Side-chain swaps in a minibinder against a bacterial cyclophilin-like protein

The surface that the binder covered was made of several strands and their neighbouring loops, where aromatic side chains lay among acidic and small polar ones. It belonged to a bacterial cyclophilin-like domain-containing protein, of which the sequence shown may be a single domain.

Target sequence: MQYARDNAVSQTENPQIATRVLENGTKVNIYFGDILVPATLNDSKAAKALIKMLPYKVRVNRYSFDVCGVMGNALPYDPKDEHNGWLNGDIDFATDGNWFTILFDNEENSDSYGYQVNLGKVDSELSVLKNLSGSYEVRIELAK

Starting binder, 86 residues: SLEPFEGLNAEEVKEAAKEEIKKMLEAVGPDYELAREQYEDFIDVLDNVEFDPDDEEANIENLLQIYMHAARIFPNLLKKKLEEEQ

The predicted pose of the binder on its target:
Amino acid sequence: MQYARDNAVSQTENPQIATRVLENGTKVNIYFGDILVPATLNDSKAAKALIKMLPYKVRVNRYSFDVCGVMGNALPYDPKDEHNGWLNGDIDFATDGNWFTILFDNEENSDSYGYQVNLGKVDSELSVLKNLSGSYEVRIELAK
Amino acid sequence: SLEPFEGLNAEEVKEAAKEEIKKMLEAVGPDYELAREQYEDFIDVLDNVEFDPDDEEANIENLLQIYMHAARIFPNLLKKKLEEEQ
């Protein structure tokens, strides 16, 4: 049973991963069709902007270590929040193409994949994400 | 660059994207396992795209997003391969 690691731990292990973990972050529900992935968003500039856009839809494809797709709306971000690398379970915004992504594997090689801003993390088991296949119109909504 | 895809229909875009991704894998080195696994995955994703027969523009956009994902990571994978050879 594997869950997303606490992003505060990642900052001490890999200083290139600049994330901000909120104890009282914003709870959201991410739907892949009927599959529900609960998540917690942080207070980064990009995460706050996404929260203001909810409910939001983005089309994604499943790849070997993430599900991702290009957002119709660029998120604003603070350049100081950009980092190279992720922890498995991260929800990130990739700044070099406006990608919404949920990364569920390959964190050990994550410094090879470009710059991202962390929006939060999933609260489900990672196996839920690993079992996705194909394409989805993802819906992101505030929880409740 | 999107120049290789100008004027193509969705099926042609798919095949051109696969060829460009194969060129990226050749450039990194097909024996570098991290790159081979990743680029073979991109090719598989392209092959499994389900087209909407009523929206060719959306089909092309989706195919190009997959290509851009591969292109986005190419310079970083090449750098990582070269560092590992040190």
């Amino acid at each position: 049973m594997q869950y997303a690691r606490d992003n505060a731990v990642s900052q001490t292990e890999n200083p290139q991963i600049a994330t901000r973990v909120l104890e009282n972050g914003t709870k959201v529900n991410i739907y892949f069709g009927d599959i529900l992935v609960p998540a917690t968003l942080n207070d980064s500039k990009a995460a706050k902007a996404l929260i203001k856009m909810l409910p939001y839809k983005v089309r994604v494809n499943r790849y070997s270590f993430d599900v991702c797709g290009v957002m119709g709306n660029a998120l604003p971000y603070d350049p100081k929040d950009e980092h190279n690398g992720w922890l498995n379970g991260d929800i990130d915004f990739a700044t070099d193409g406006n990608w919404f992504t949920i990364l569920f594997d390959n964190e050990e090689n994550s410094d090879s994949y470009g710059y991202q801003v962390n929006l939060g993390k999933v609260d489900s088991e990672l196996s839920v994400l690993k079992n996705l296949s194909g394409s989805y119109e993802v819906r992101i909504e505030l929880a409740k | 660059s999107l120049e290789p895809f100008e004027g193509l229909n969705a099926e042609e875009v798919k095949e051109a994207a696969k060829e460009e991704i194969k060129k990226m894998l050749e450039a990194v080195g097909p024996d570098y396992e991290l790159a081979r696994e990743q680029y073979e995955d991109f090719i598989d994703v392209l092959d499994n795209v389900e087209f909407d027969p009523d929206d060719e523009e959306a089909n092309i956009e989706n195919l190009l997003q997959i290509y851009m994902h591969a292109a986005r990571i190419f310079p970083n994978l090449l750098k990582k391969k070269l560092e590992e050879e040190q």

All structures and binding outcomes described here were computed predictions, not measurements.

The starting binder met the target with its second and third helices. Its F42, V45, I66 and H69 gathered around target Y63, its Q38 and D41 hydrogen-bonded to target S64, and its R72 formed a salt bridge with target D96. At each step, a script applied one or more swaps to the best binder so far, called the parent.

Step 1 combined F42T, M68W, H69V and R72Y, and predicted binding afterwards was reduced. Threonine lost the phenylalanine's contact with target Y63, while valine kept target W99 but no longer reached Y63 or C68. Neither W68 nor Y72 of the binder found a steady partner, the salt bridge disappeared, and the binder shifted. No single swap could be blamed, and none was kept.

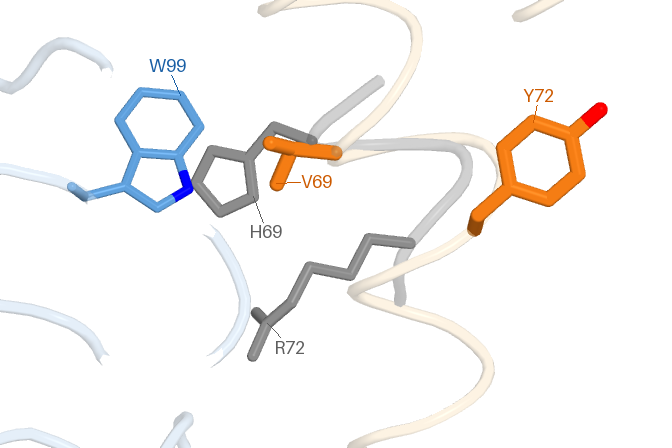
R72Y and H69V near target W99, with the old binder laid onto the new pose; old side chains are gray, new ones orange and target residues blue. Each close-up shows one of several predicted models, with close polar atoms joined by dashes; the text follows the consensus of the predictions, so the two can differ.

Step 2 gave the binder H69Y, and its engagement with the target was predicted to be enhanced. Histidine had rested against target Y63, C68 and W99. Tyrosine kept those neighbours and also reached target D66, packing against it and forming a hydrogen bond. Its greater length and terminal hydroxyl probably suited an aromatic patch with a carboxylate at its edge. This design became the parent.

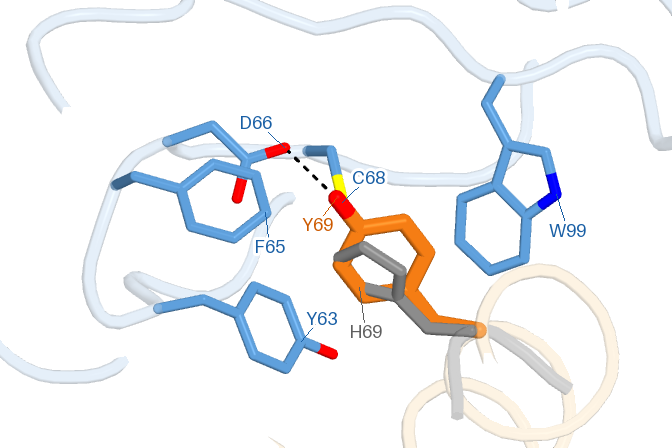
H69Y among target Y63, F65, D66, C68 and W99.

Step 3 introduced F42M, N62R, I66L and Y69E, which in terms of predicted binding marked a large retreat from the parent. The replaced residues had covered target N61 and Y63 and supplied the hydrogen bond to target D66. The variant could not be placed reliably, so its contacts were unknown, although removing aromatic rings from around target Y63 was a plausible cause.

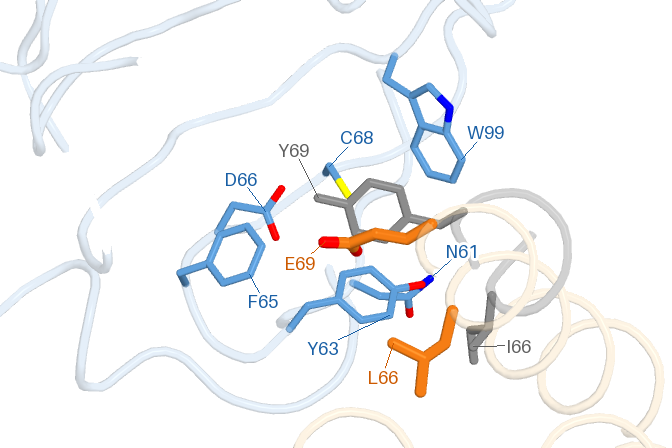
Y69E and I66L with target N61, Y63, D66 and W99.

Step 4 made the single swap D41E, which pushed predicted binding sharply downward. Like aspartate, glutamate hydrogen-bonded to the side chain and backbone of target S64, and it also touched target Y63. These contacts did not explain the loss, but the result warned that preserving charge need not make a swap harmless.

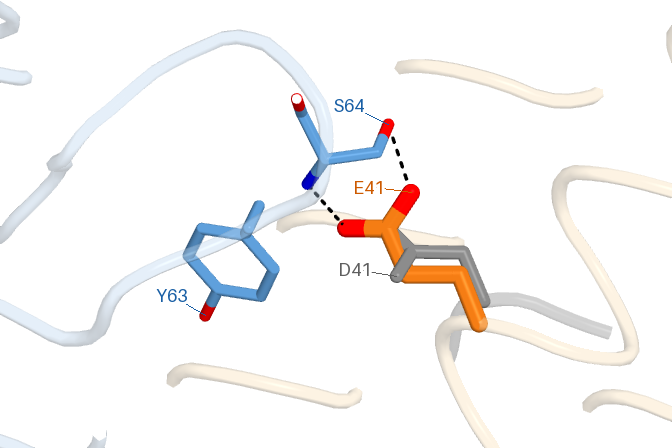
D41E beside target Y63 and S64.

Step 5 paired R72Y with I73T, and relative to the parent the variant was expected to bind far worse. Besides its salt bridge, the arginine had lain against target W99 and hydrogen-bonded to the backbone of target Y113 and Y115. Tyrosine replaced none of this. The binder moved, its position 73 exchanged target Y113 for D96, and its Y69 lost both the packing with target Y63 and the hydrogen bond to target D66.

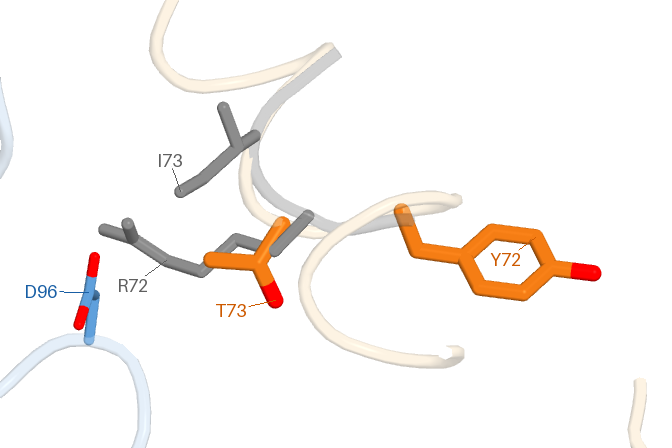
R72Y and I73T near target D96, with the old binder laid onto the new pose.

Step 6 tried L34V, after which modelled binding was greatly reduced. Valine retained the leucine's contact with target N109 and added target Y113. Elsewhere, despite some new packing, binder D41 and R72 lost their hydrogen bonds to the backbone of target S64 and Y113, respectively. The beta-branched side chain may have altered how the helices sat against these loops.

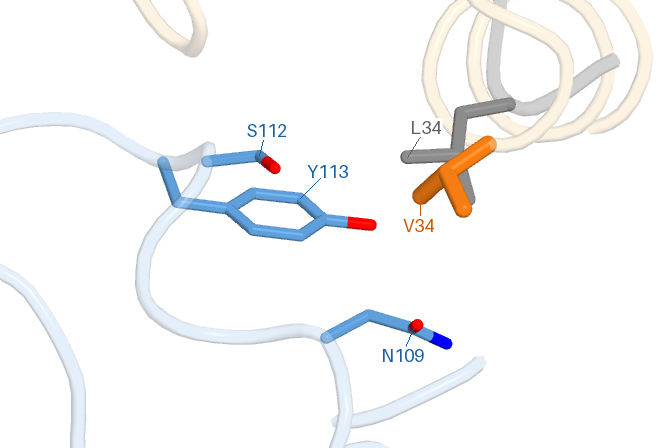
L34V with target N109, S112 and Y113.

In step 7 the binder took on Y69E alone, and its engagement was predicted to be severely impaired. No dependable bound arrangement emerged. The swap removed the ring that had lain against target Y63, C68 and W99, and would have brought a negative charge close to target D66. Both effects probably mattered, and this swap alone could have accounted for the outcome of step 3.

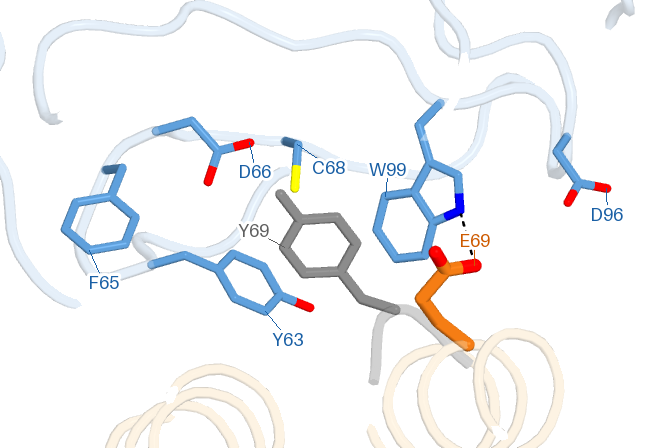
Y69E with target Y63, D66, C68, D96 and W99.

Step 8 brought together D41E, I66Y, N76E and L77F, a large setback from the parent in computed binding. Each new side chain still touched its predecessor's partners, among target N61, Y63, S64 and Y113. However, hydrogen bonds to the backbone of target S64 and Y113 were lost, and binder V45 left target Y63. D41E had already been costly alone, so the other swaps could not be judged.

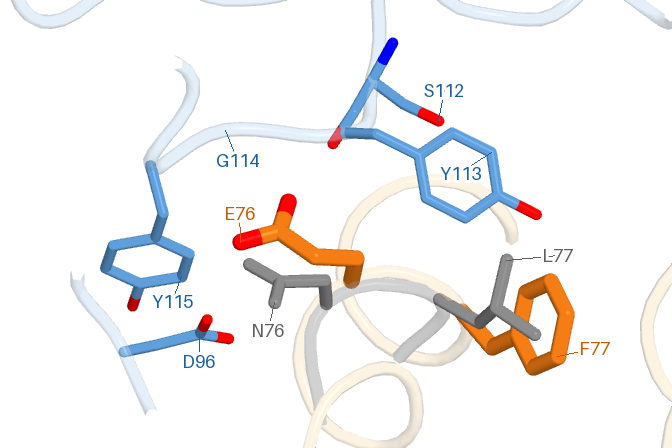
N76E and L77F near target S112, Y113, G114 and Y115.

Step 9 applied L34F and V45E, which drove predicted binding steeply down. In the parent, the leucine had touched target N109 and the valine target Y63; the variant's position was too uncertain to read. A charge at the edge of the hydrophobic cluster could have been responsible, as could the bulkier ring at binder position 34.

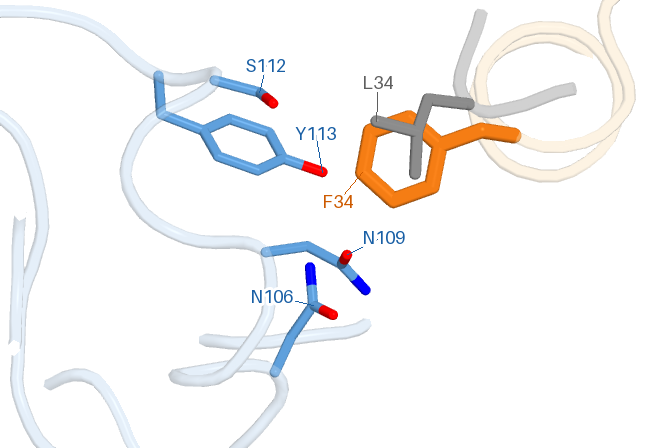
L34F with target N106, N109, S112 and Y113.

Step 10 reversed a charge with R72E, and the variant was predicted to bind far worse than the parent. Glutamate retained none of the arginine's contacts and was probably repelled by target D96. As in step 5, the binder shifted, and its Y69 lost contact with target Y63 and the hydrogen bond to target D66. The disturbance thus spread well beyond the swapped residue.

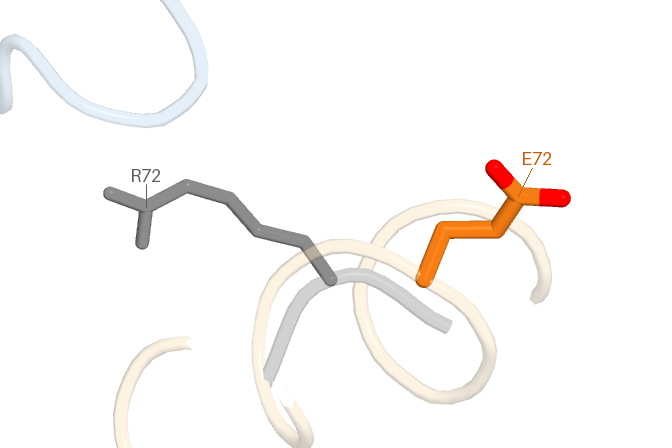
R72E, with the old binder laid onto the new pose and no target residue near enough to draw.

Step 11 combined L34G and R72L, and predicted binding was left about unchanged. Glycine gave up target N109, and leucine lay against target D96 without the arginine's salt bridge or hydrogen bonds. Meanwhile, binder Q38 gained packing with target F65 and a hydrogen bond to target Y113, which may have compensated. Arginine was therefore dispensable in this pairing, perhaps because leucine brought neither a bulky ring nor a repelling charge. The parent was retained.

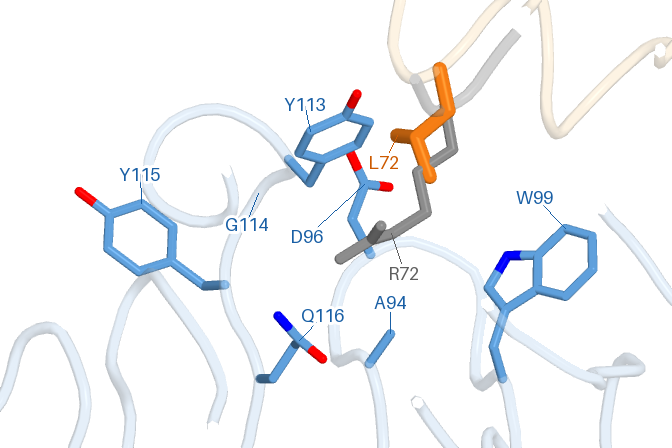
R72L with target D96, W99, Y113 and Y115.

Step 12 gave the binder L34Y, N62H, M68F and R72I, and its engagement was expected to be much impaired. The original residues had contacted target N109, N61, W99 and D96, among others, but no trustworthy placement was found for the variant. Crowding by the new rings or the loss of the arginine might have contributed, and these effects could not be separated.

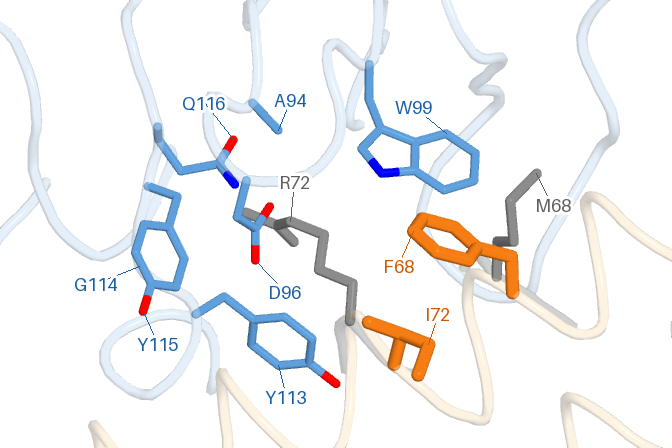
R72I and M68F with target A94, D96, W99 and Y113.

Step 13 introduced Q65F and I66Y, which in terms of modelled binding fell far behind the parent. The glutamine had lain over target G69, V70 and W99, and the isoleucine against target N61 and Y63. The variant's contacts could not be established. Adjacent aromatic rings may have been too bulky where the helix ran close to the target's strands.

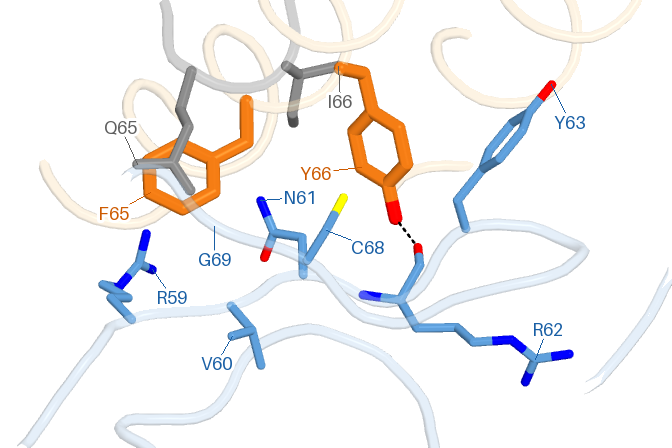
Q65F and I66Y with target N61, Y63, C68 and G69.

Step 14 applied Q65M and N76I, which pushed predicted binding upward. Methionine covered target G69, V70 and W99 as glutamine had, but with a nonpolar, flexible side chain. Isoleucine kept the asparagine's contact with target Y113 and added S112. Better hydrophobic packing possibly outweighed the loss of the contacts that binder R72 and L77 had made with target Y113. Both swaps joined H69Y in the new parent.

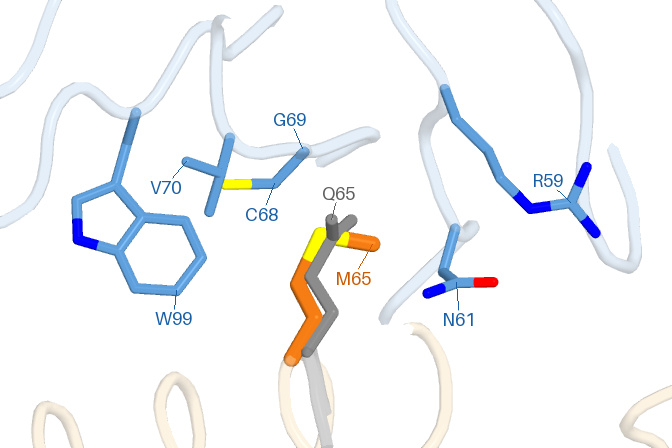
Q65M with target N61, G69, V70 and W99.

Step 15 combined Q38I, F42W, I66V and Y69W, and relative to the new parent the variant was predicted to bind far worse. It had no reliable position on the target. The swaps removed the amide that had hydrogen-bonded to target S64 and the hydroxyl that had reached target D66. The tryptophans may also have overfilled the space around target Y63.

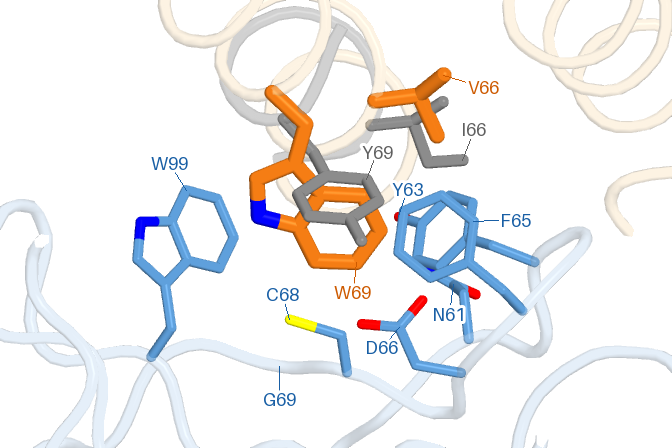
Y69W and I66V near target N61, Y63, D66 and W99, with the variant laid onto the earlier design's pose.

Step 16 tried L34F, N62Q, Y69R and I76N, after which computed binding was greatly reduced. The new contacts were uncertain. Arginine might have seemed a natural partner for target D66, but it lacked the ring that had fitted against target Y63, C68 and W99. That was only a possible cause, given the accompanying swaps.

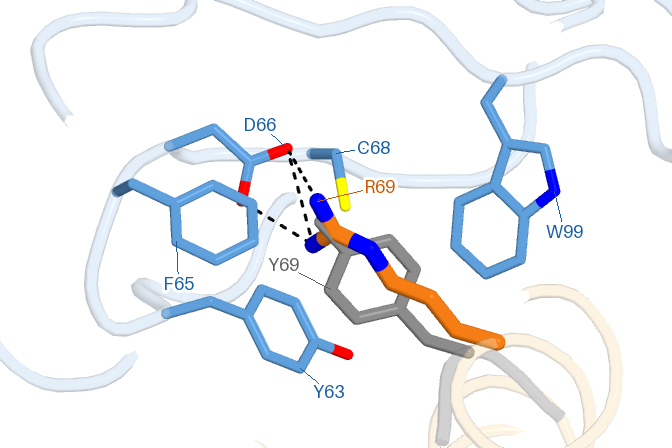
Y69R with target Y63, F65, D66, C68 and W99.

In step 17 the binder took on I76N alone, and its engagement was predicted to be strongly impaired. Asparagine still touched target Y113 but no longer reached S112. Because methionine remained at binder position 65, this reversal suggested that the isoleucine had supplied much of the gain in step 14, probably by covering the loop more fully in that setting.

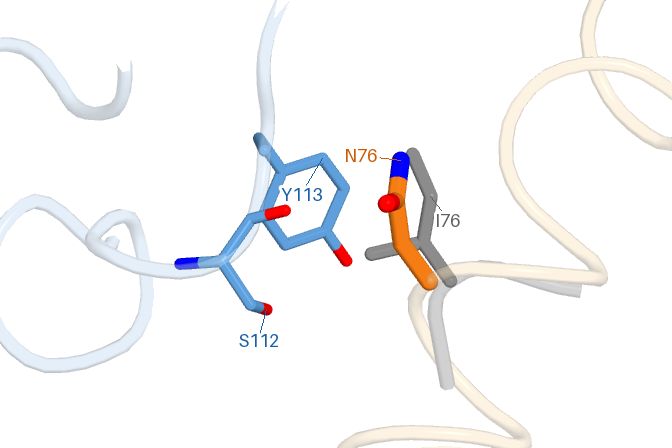
I76N beside target S112 and Y113.

Step 18 combined E26K, N62Q, P75T and I76N, which in terms of predicted binding was an improvement over the parent. Here the asparagine hydrogen-bonded to the backbone of target Y113 and packed against Y113 and G114. Binder Q62 preserved the hydrogen bond to target N61, while positions 26 and 75 made no steady contact before or after. Binder R72 regained its bond to the backbone of target Y113, binder Q38 packed against that tyrosine, and binder D41 gained a hydrogen bond to target S64.

The swap that had been costly alone was thus accommodated in different company. Replacing the neighbouring proline may have let the helix present the asparagine differently, although no variant isolated that effect. All four swaps were kept.

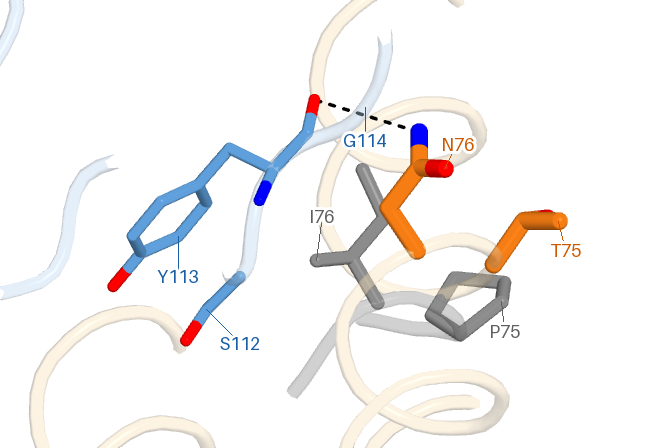
I76N and P75T with target S112, Y113 and G114.

The design from step 18 was the best overall, with a confidently modelled interface and far better predicted binding than the start. It carried E26K, N62Q, Q65M, H69Y and P75T, with position 76 back at its original asparagine.

Final binder: SLEPFEGLNAEEVKEAAKEEIKKMLKAVGPDYELAREQYEDFIDVLDNVEFDPDDEEANIEQLLMIYMYAARIFTNLLKKKLEEEQ

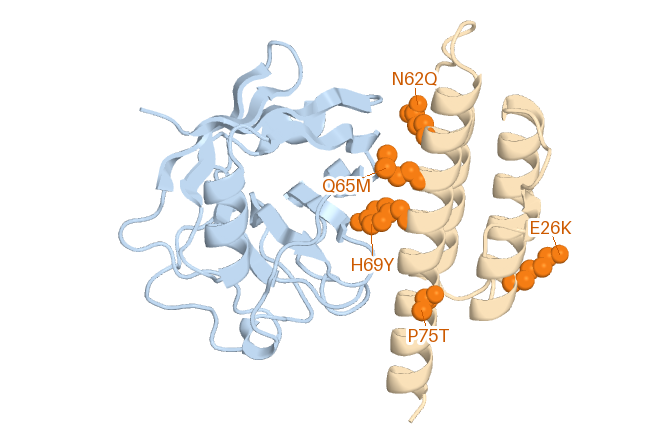
The whole final complex, with the target pale blue, the binder pale orange and side chains that differ from the start as orange spheres.

The predictions most clearly favored tyrosine at binder position 69, where it packed against target Y63, C68 and W99 and hydrogen-bonded to target D66. Around it, the favored designs kept hydrophobic F42, V45 and I66 against target Y63, and the best placed methionines at binder positions 65 and 68 against target W99. Polar binder residues bordered this core: an amide at 62 for target N61, and glutamine at 38 and aspartate at 41 for target S64. Arginine at binder position 72 suited target D96 and the nearby backbone, although leucine was tolerated alongside L34G. Binder position 76 could meet the target's Y113 loop with isoleucine, or with asparagine where it could hydrogen-bond to the backbone.

The predictions disfavored glutamate at binder positions 69 and 72, which faced the target's aspartates, as well as the seemingly mild D41E and L34V. New aromatic bulk at binder positions 34, 42, 65, 66, 68 and 72 also accompanied losses, though only in combined swaps. Overall, they favored a closely fitted hydrophobic centre, with polar side chains of suitable length reaching the target's loops.